Substitutions in a minibinder directed at Cas5d

The target is Cas5d, a CRISPR pre-crRNA endoribonuclease from Thermus thermophilus.

Target sequence: MARLKVKVWGEYACFSRPEFKVERVSYPVPTPSAARGLLEAIFWKPEFRYEVRRIGVLRLGTPFALLRNEVGNRMGAKPFFVEDARQQRTSLVLKDVAYLVEADMVLRPHATDPLPKYLEQFERRLKKGQYHHTPYLGTREFPAYFSPPDGEVPDGGLNLDLGPMLFDLAFVEDPGRPELTFKRPGRGEVQGYALPLFFHARIREGWLEVPAEKYQELYRLEEGHAKGA

Starting binder sequence: MKLTFEELMKILEESGGFENYHEMIKLFIKFIRSFKEAGEDLTQEEITEYYKMFYKLWVELQQKRN

A model of the two together, with the target as the first chain:
Amino acid sequence: MARLKVKVWGEYACFSRPEFKVERVSYPVPTPSAARGLLEAIFWKPEFRYEVRRIGVLRLGTPFALLRNEVGNRMGAKPFFVEDARQQRTSLVLKDVAYLVEADMVLRPHATDPLPKYLEQFERRLKKGQYHHTPYLGTREFPAYFSPPDGEVPDGGLNLDLGPMLFDLAFVEDPGRPELTFKRPGRGEVQGYALPLFFHARIREGWLEVPAEKYQELYRLEEGHAKGA
Amino acid sequence: MKLTFEELMKILEESGGFENYHEMIKLFIKFIRSFKEAGEDLTQEEITEYYKMFYKLWVELQQKRN
């Protein structure tokens, strides 16, 4: 088990809360899911998982609202009122953000190469600014920049209670709830649903600690079967 | 529901403010929706200014409690 450390920053971020359907509404910091996505954008292979341990706040950023007109971008669609469409896509985002992401790289049981091989590949990409796909801050329209940390320290005076925060989505196999189709190793495509997992998030002395037991809960849900329904 | 910023701030100060971000953002969303319910549209700039006010208040109250 080895700890990775990455500095990430950008001009805009939207770490979307799942309960708002009309507006896009950001959490004030990355979710553990969004932080995992940033690491995977740099380097990922099916032989390992990232487990985010803590997120440090270098710049909390400033709240900013964006209004987007998606209807005006579709040719040939039967119109609804453009003014109403603009109001329907309010995004409550953050400007000028920066974080430290700390995570462990954890090998899956069927990996054939040793962990140091993957760690070296990650660190090389991090140092060179190379990525597997473009990293983003919550939504794909907001690019993330990243580098190795260089002695940055989160704001030790920052103490915030965030309340319930999305941890990640568990993809639960359940033929009785065929809402989604997704892949399982050795079984191909299966059907089931996405289950959001939450934790009570607090920033203490500039750090959001991610509860390690949530990863065990996630793995149990994804590897278990629903009782017969 | 339509509240001016000063009215909202007074109510929040008298009630002890927000306990956490989750409570703040839910109240803020309710606040901005109330203008649409009253037949009024807020501009991007107006929504941003209200968002900044609620967010700043939440951060300041949290820092004073800790």

All structures and effects described here come from computational prediction rather than measurement.

(1) The first variant changes H to Y at position 22 and L to G at position 42 of the starting binder, the initial reference. H22 hydrogen-bonds to target R17 and the L162 backbone, while L42 has no stable partner. The predicted verdict is an equivalent binder, and the reference stands. Y22 rests against target R17 and P164 without those bonds, a loss that new contacts elsewhere may offset.

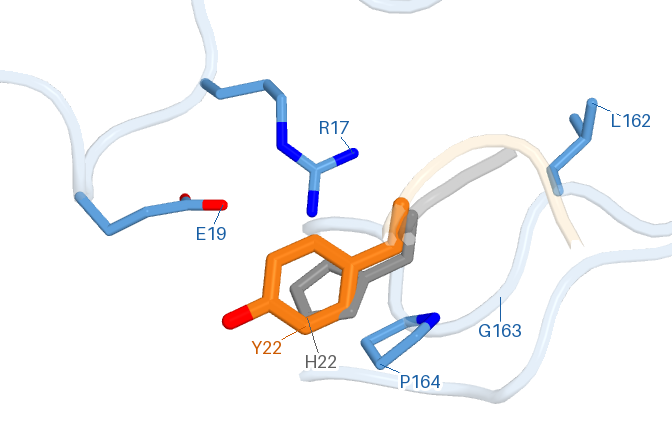
H to Y at position 22, with the old side chain gray, the new one orange, and target R17, E19, L162, G163 and P164 blue. Here and below, any dashes link polar atoms that lie close in one sampled model; some don't hold up in repeat predictions, and the text doesn't count them.

(2) This variant changes M to K at position 9, Q to E at 44 and Y to F at 55. M9 lies outside the interface; in helix 3, Q44 meets target A65, L66 and L67, and Y55 meets target P28, L60, P63 and L94. The substitutions are expected to strengthen the complex, and all enter the reference. E44 preserves the glutamine's contacts, and F55 loses only L94. This nonpolar patch may prefer a ring without a hydroxyl, although that effect is not isolated.

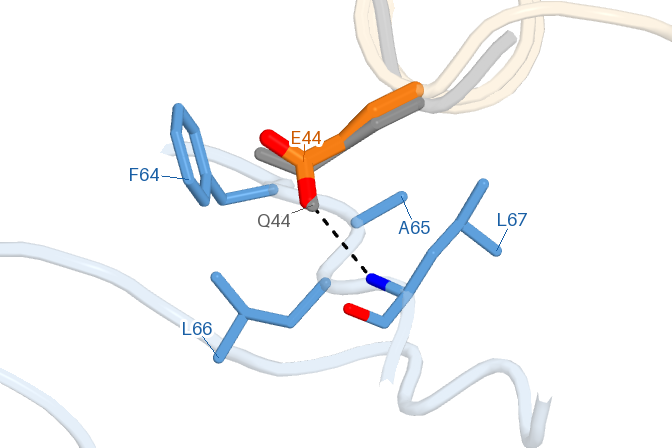
Q to E at position 44, beside target F64, A65, L66 and L67.

(3) Next come I to W at position 47 and F to M at 55. I47 touches target A65 and L67, and F55 covers target P28, L60 and P63. The variant is modelled as an equally effective binder and is not retained. W47 also reaches target T90 and L92, whereas M55 keeps only P63, so gain and loss may cancel.

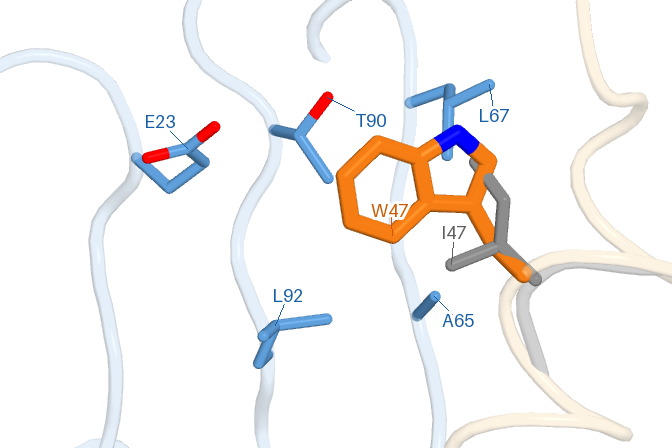
I to W at position 47, among target E23, A65, L67, T90 and L92.

(4) Y to V at position 21, in helix 2, accompanies F to K at 55. Y21 lies against target Y27, P28 and L162 and bonds to the S26 and D161 backbones; F55 shares the P28 contact. The variant is predicted to bind far less tightly than the reference. The binder shifts, with V21 merely grazing target R17 and K55 retaining only P63. Removing both rings and placing a charge on a nonpolar surface probably unseats it.

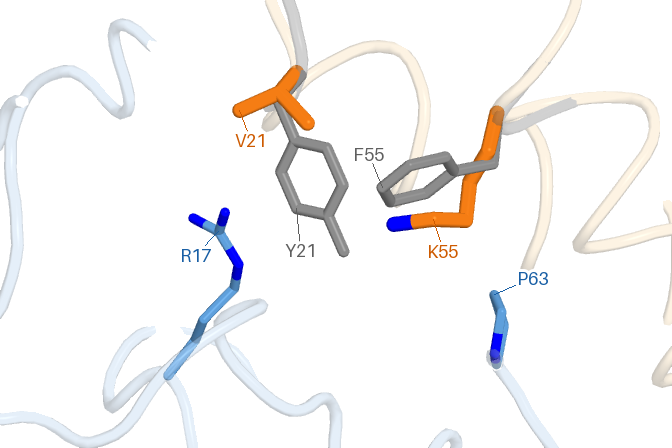
Y to V at position 21 and F to K at 55, with the old binder overlaid on the new pose near target R17 and P63.

(5) Here the substitutions are H to I at position 22 and W to F at 58. H22 bonds to target R17 and L162; W58, in helix 3, contacts target P28, L160 and L162 and bonds to the D161 backbone. The computed complex is weaker than the reference. Neither new side chain can hydrogen-bond, and binder N20 also leaves target D161, L162 and G163. Since variant 1 tolerates losing the bonds at 22, these other losses may matter more.

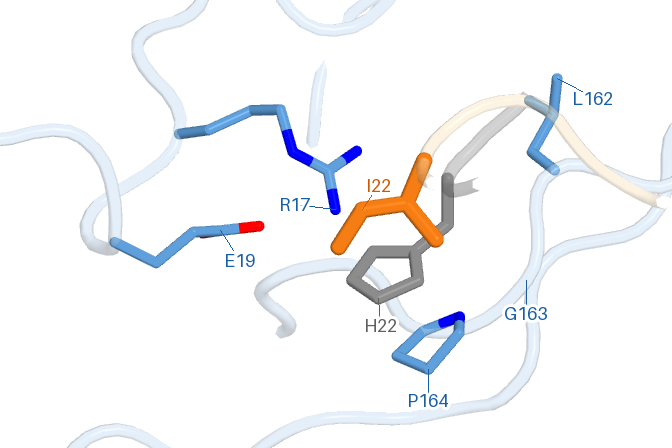
H to I at position 22, near target R17, L162 and P164.

(6) N to T at position 20 is paired with F to Y at 55. N20, in the loop before helix 2, touches target D161, L162 and G163, while F55 occupies its nonpolar patch. The prediction is an impaired binder. T20 loses L162, and Y55 keeps the phenylalanine's partners. A penalty for burying the hydroxyl would agree with variant 2, but the loop substitution could equally be responsible.

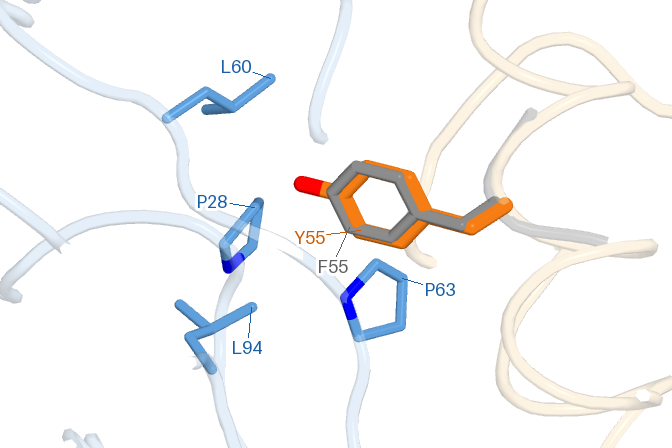
F to Y at position 55, with target P28, L60, P63 and L94.

(7) This variant combines N to H at position 20, Y to T at 21 and T to V at 48. N20 and Y21 adjoin target D161 and L162; T48, in helix 3, touches target F64 and bonds to the A65 backbone. Together the substitutions are expected to weaken the complex greatly. The binder cannot be placed reliably, so contacts offer no explanation, though losing the Y21 ring or T48 hydroxyl is a plausible cause.

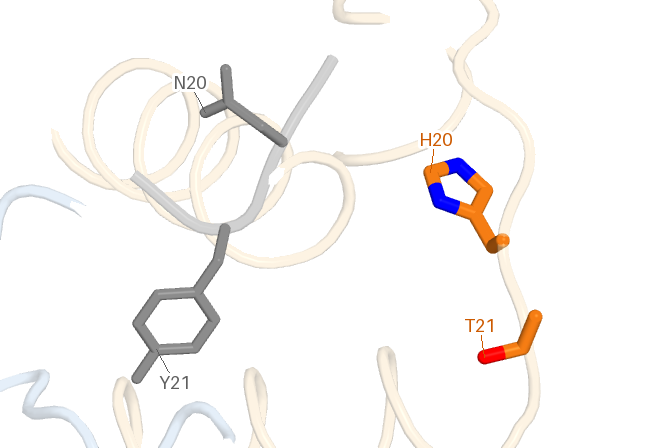
Y to T at position 21 and N to H at 20, with the old binder superimposed on the new pose.

(8) Y to V at position 21 now accompanies Q to H at 62. Both original residues bond to the target D161 backbone, and Q62, in helix 3, also touches target L160. Relative to the reference, this is a much weaker predicted binder. Its placement is too uncertain to assign contacts. Variants 4, 7 and 8 all remove Y21, suggesting that its ring is an anchor, although it is never replaced alone.

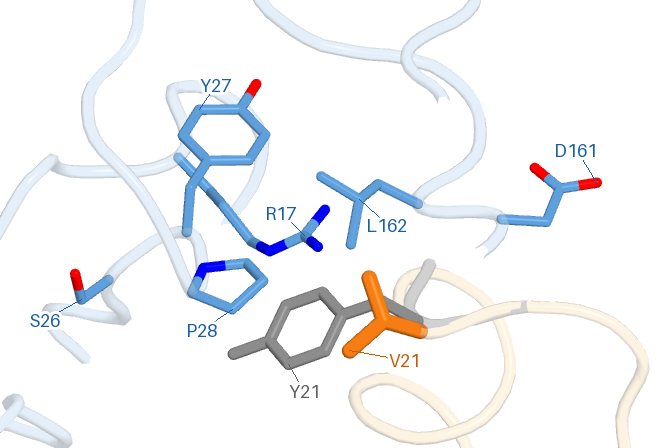
Y to V at position 21, with target S26, Y27, P28, D161 and L162.

(9) The substitutions are R to K at position 33 and Y to F at 51. R33, in helix 2, forms a salt bridge with target E23; Y51, in helix 3, lies on target P63, F64 and L92. The variant is predicted to bind about as tightly as the reference, which stays. Both replacements keep these interactions, suggesting that a positive charge and an aromatic ring suffice here.

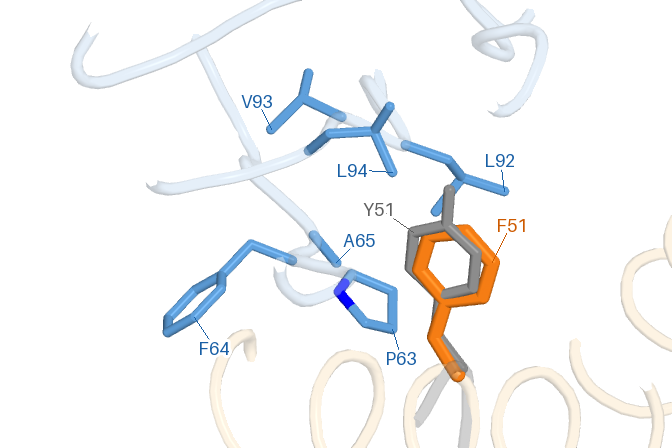
Y to F at position 51, beside target P63, F64 and L92.

(10) H to T at position 22 is combined with W to Y at 58. H22 bonds to target R17 and L162, and W58 to target D161. The modelled complex is tighter, and this variant becomes the reference. T22 keeps the histidine's bonds and adds others to the target L162 and P164 backbones; Y58 packs less widely but still bonds to D161. The contrast with variant 5 suggests that hydroxyl groups suit this exposed strand backbone, though neither substitution is tested alone.

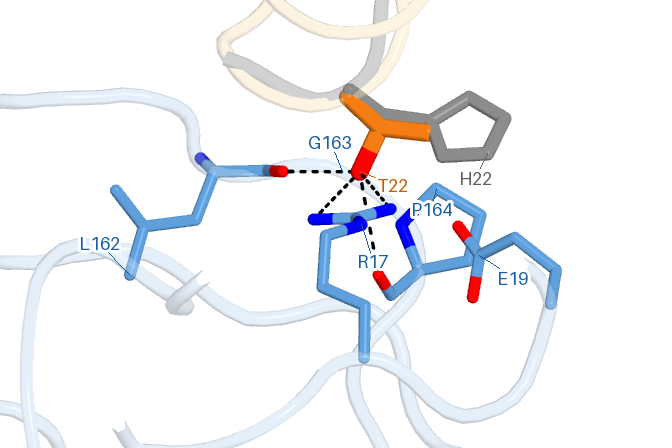
H to T at position 22, near target R17, L162 and P164.

(11) This variant changes K to H at position 36 and T to W at 48. K36, in helix 2, only brushes target T90, while T48 engages target F64 and A65. The predicted verdict is a severely impaired binder. H36 remains peripheral, W48 touches only target P63, and binder E44 loses target A65 and L66. The bulky ring probably pushes helix 3 from the strand, besides removing a hydrogen bond.

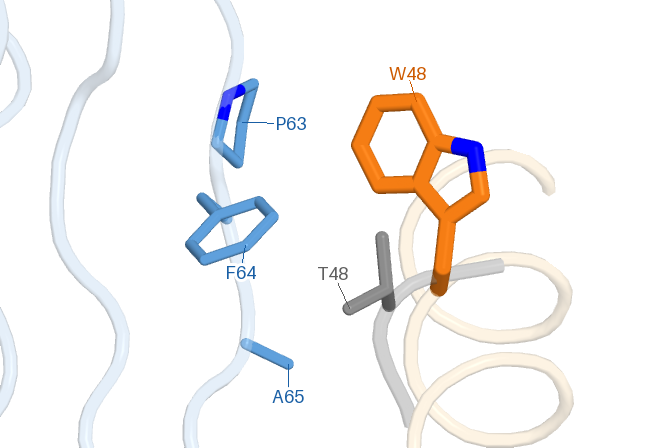
T to W at position 48, beside target P63, F64 and A65.

(12) Helix 2 receives K to N at position 26 and K to L at 36. K26 contacts target E19, and K36 skims target T90. The pair is expected to leave binding essentially unchanged and is not kept. N26 makes little contact, while L36 finds target F80 and F81. That hydrophobic gain may be offset as binder I29 leaves target E23 and V25.

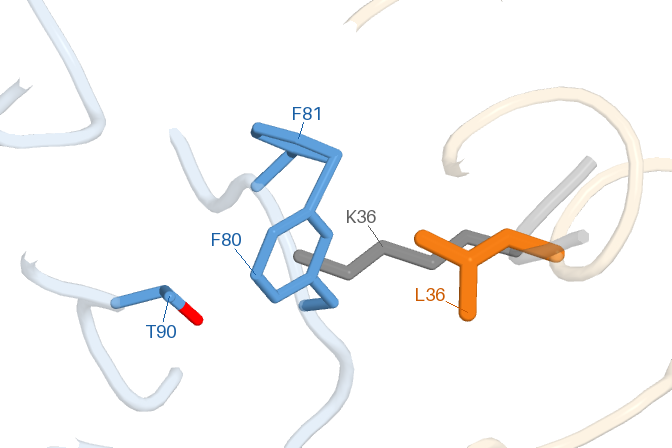
K to L at position 36, with target F80, F81 and T90.

(13) V to L at position 59 comes with N to Q at 66. V59, in helix 3, grazes target L160, and the terminal N66 bonds to the target N159 backbone. The variant is a slightly stronger predicted binder and becomes the reference. L59 lightly touches target L60 as well as L160, and Q66 adds packing to its bond with N159. The longer side chains may bridge small gaps.

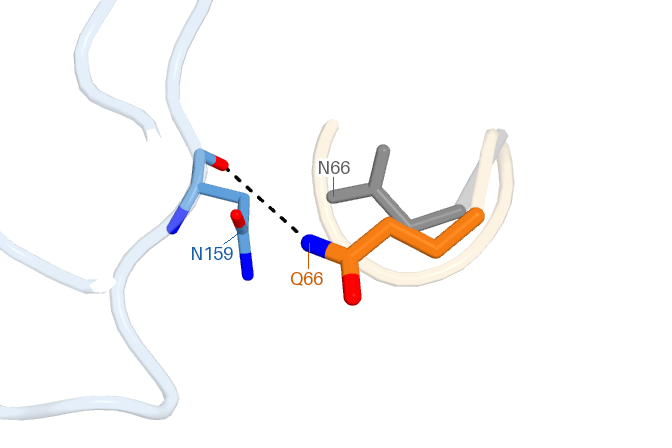
N to Q at position 66, next to target N159.

(14) I to L at position 29 joins R to K at 33. I29, in helix 2, contacts target F20, E23 and V25, and R33 pairs with E23. Computed binding is about as tight as that of the reference, which is retained. L29 loses V25, and K33 forms no salt bridge this time, suggesting that the bridge contributes little.

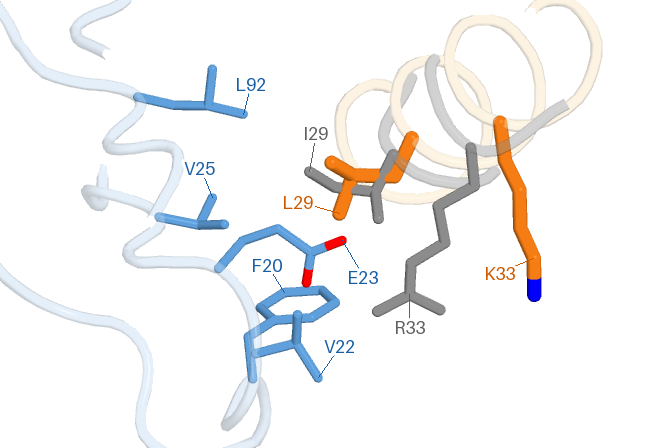
I to L at position 29 and R to K at 33, near target F20, E23 and V25.

(15) This variant changes Y to I at position 51 and Y to L at 58. Y51 covers target P63, F64 and L92, while Y58 touches target L160 and bonds to D161. The complex is predicted to be weaker than the reference. I51 retains only P63 and L58 only L160, probably because these side chains lack the reach of the rings and leucine has no hydroxyl.

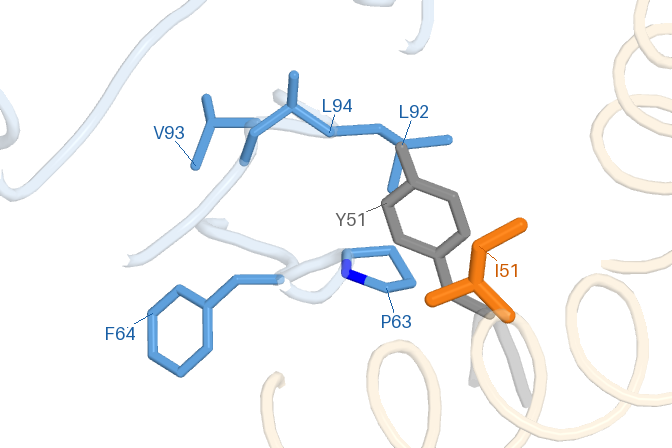
Y to I at position 51, beside target P63, F64 and L92.

The best design is variant 13, which has a confidently modelled interface and is predicted to bind far better than the start. It carries M to K at position 9, H to T at 22, Q to E at 44, Y to F at 55, W to Y at 58, V to L at 59 and N to Q at 66.

Final binder sequence: MKLTFEELKKILEESGGFENYTEMIKLFIKFIRSFKEAGEDLTEEEITEYYKMFFKLYLELQQKRQ

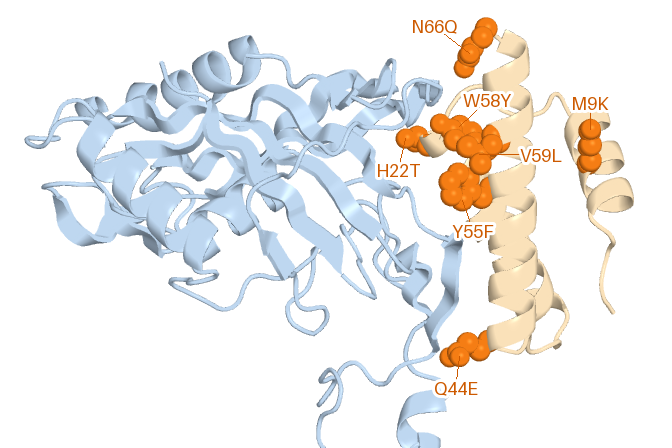
The final complex, with the target pale blue, the binder pale orange and side chains that differ from the start as orange spheres.

The predictions favor a binder that lays aromatic rings on the target's nonpolar surface: Y21 on target P28 and L162, Y or F at 51 on target P63, F64 and L92, and F55 on target L60 and P63. They also favor hydrogen bonds to the target's strand backbones, from small threonines at 22 and 48 and a ring bearing a donor at 58, with N20 retained alongside. Longer side chains at 59 and 66 may help slightly, while positions 26, 29, 33 and 36 appear tolerant. Because substitutions come in groups, these preferences remain inferences. The predictions most disfavor variants that shrink Y21 or put bulk at 48, and also count against a charge at 55 or aliphatic residues at both 51 and 58.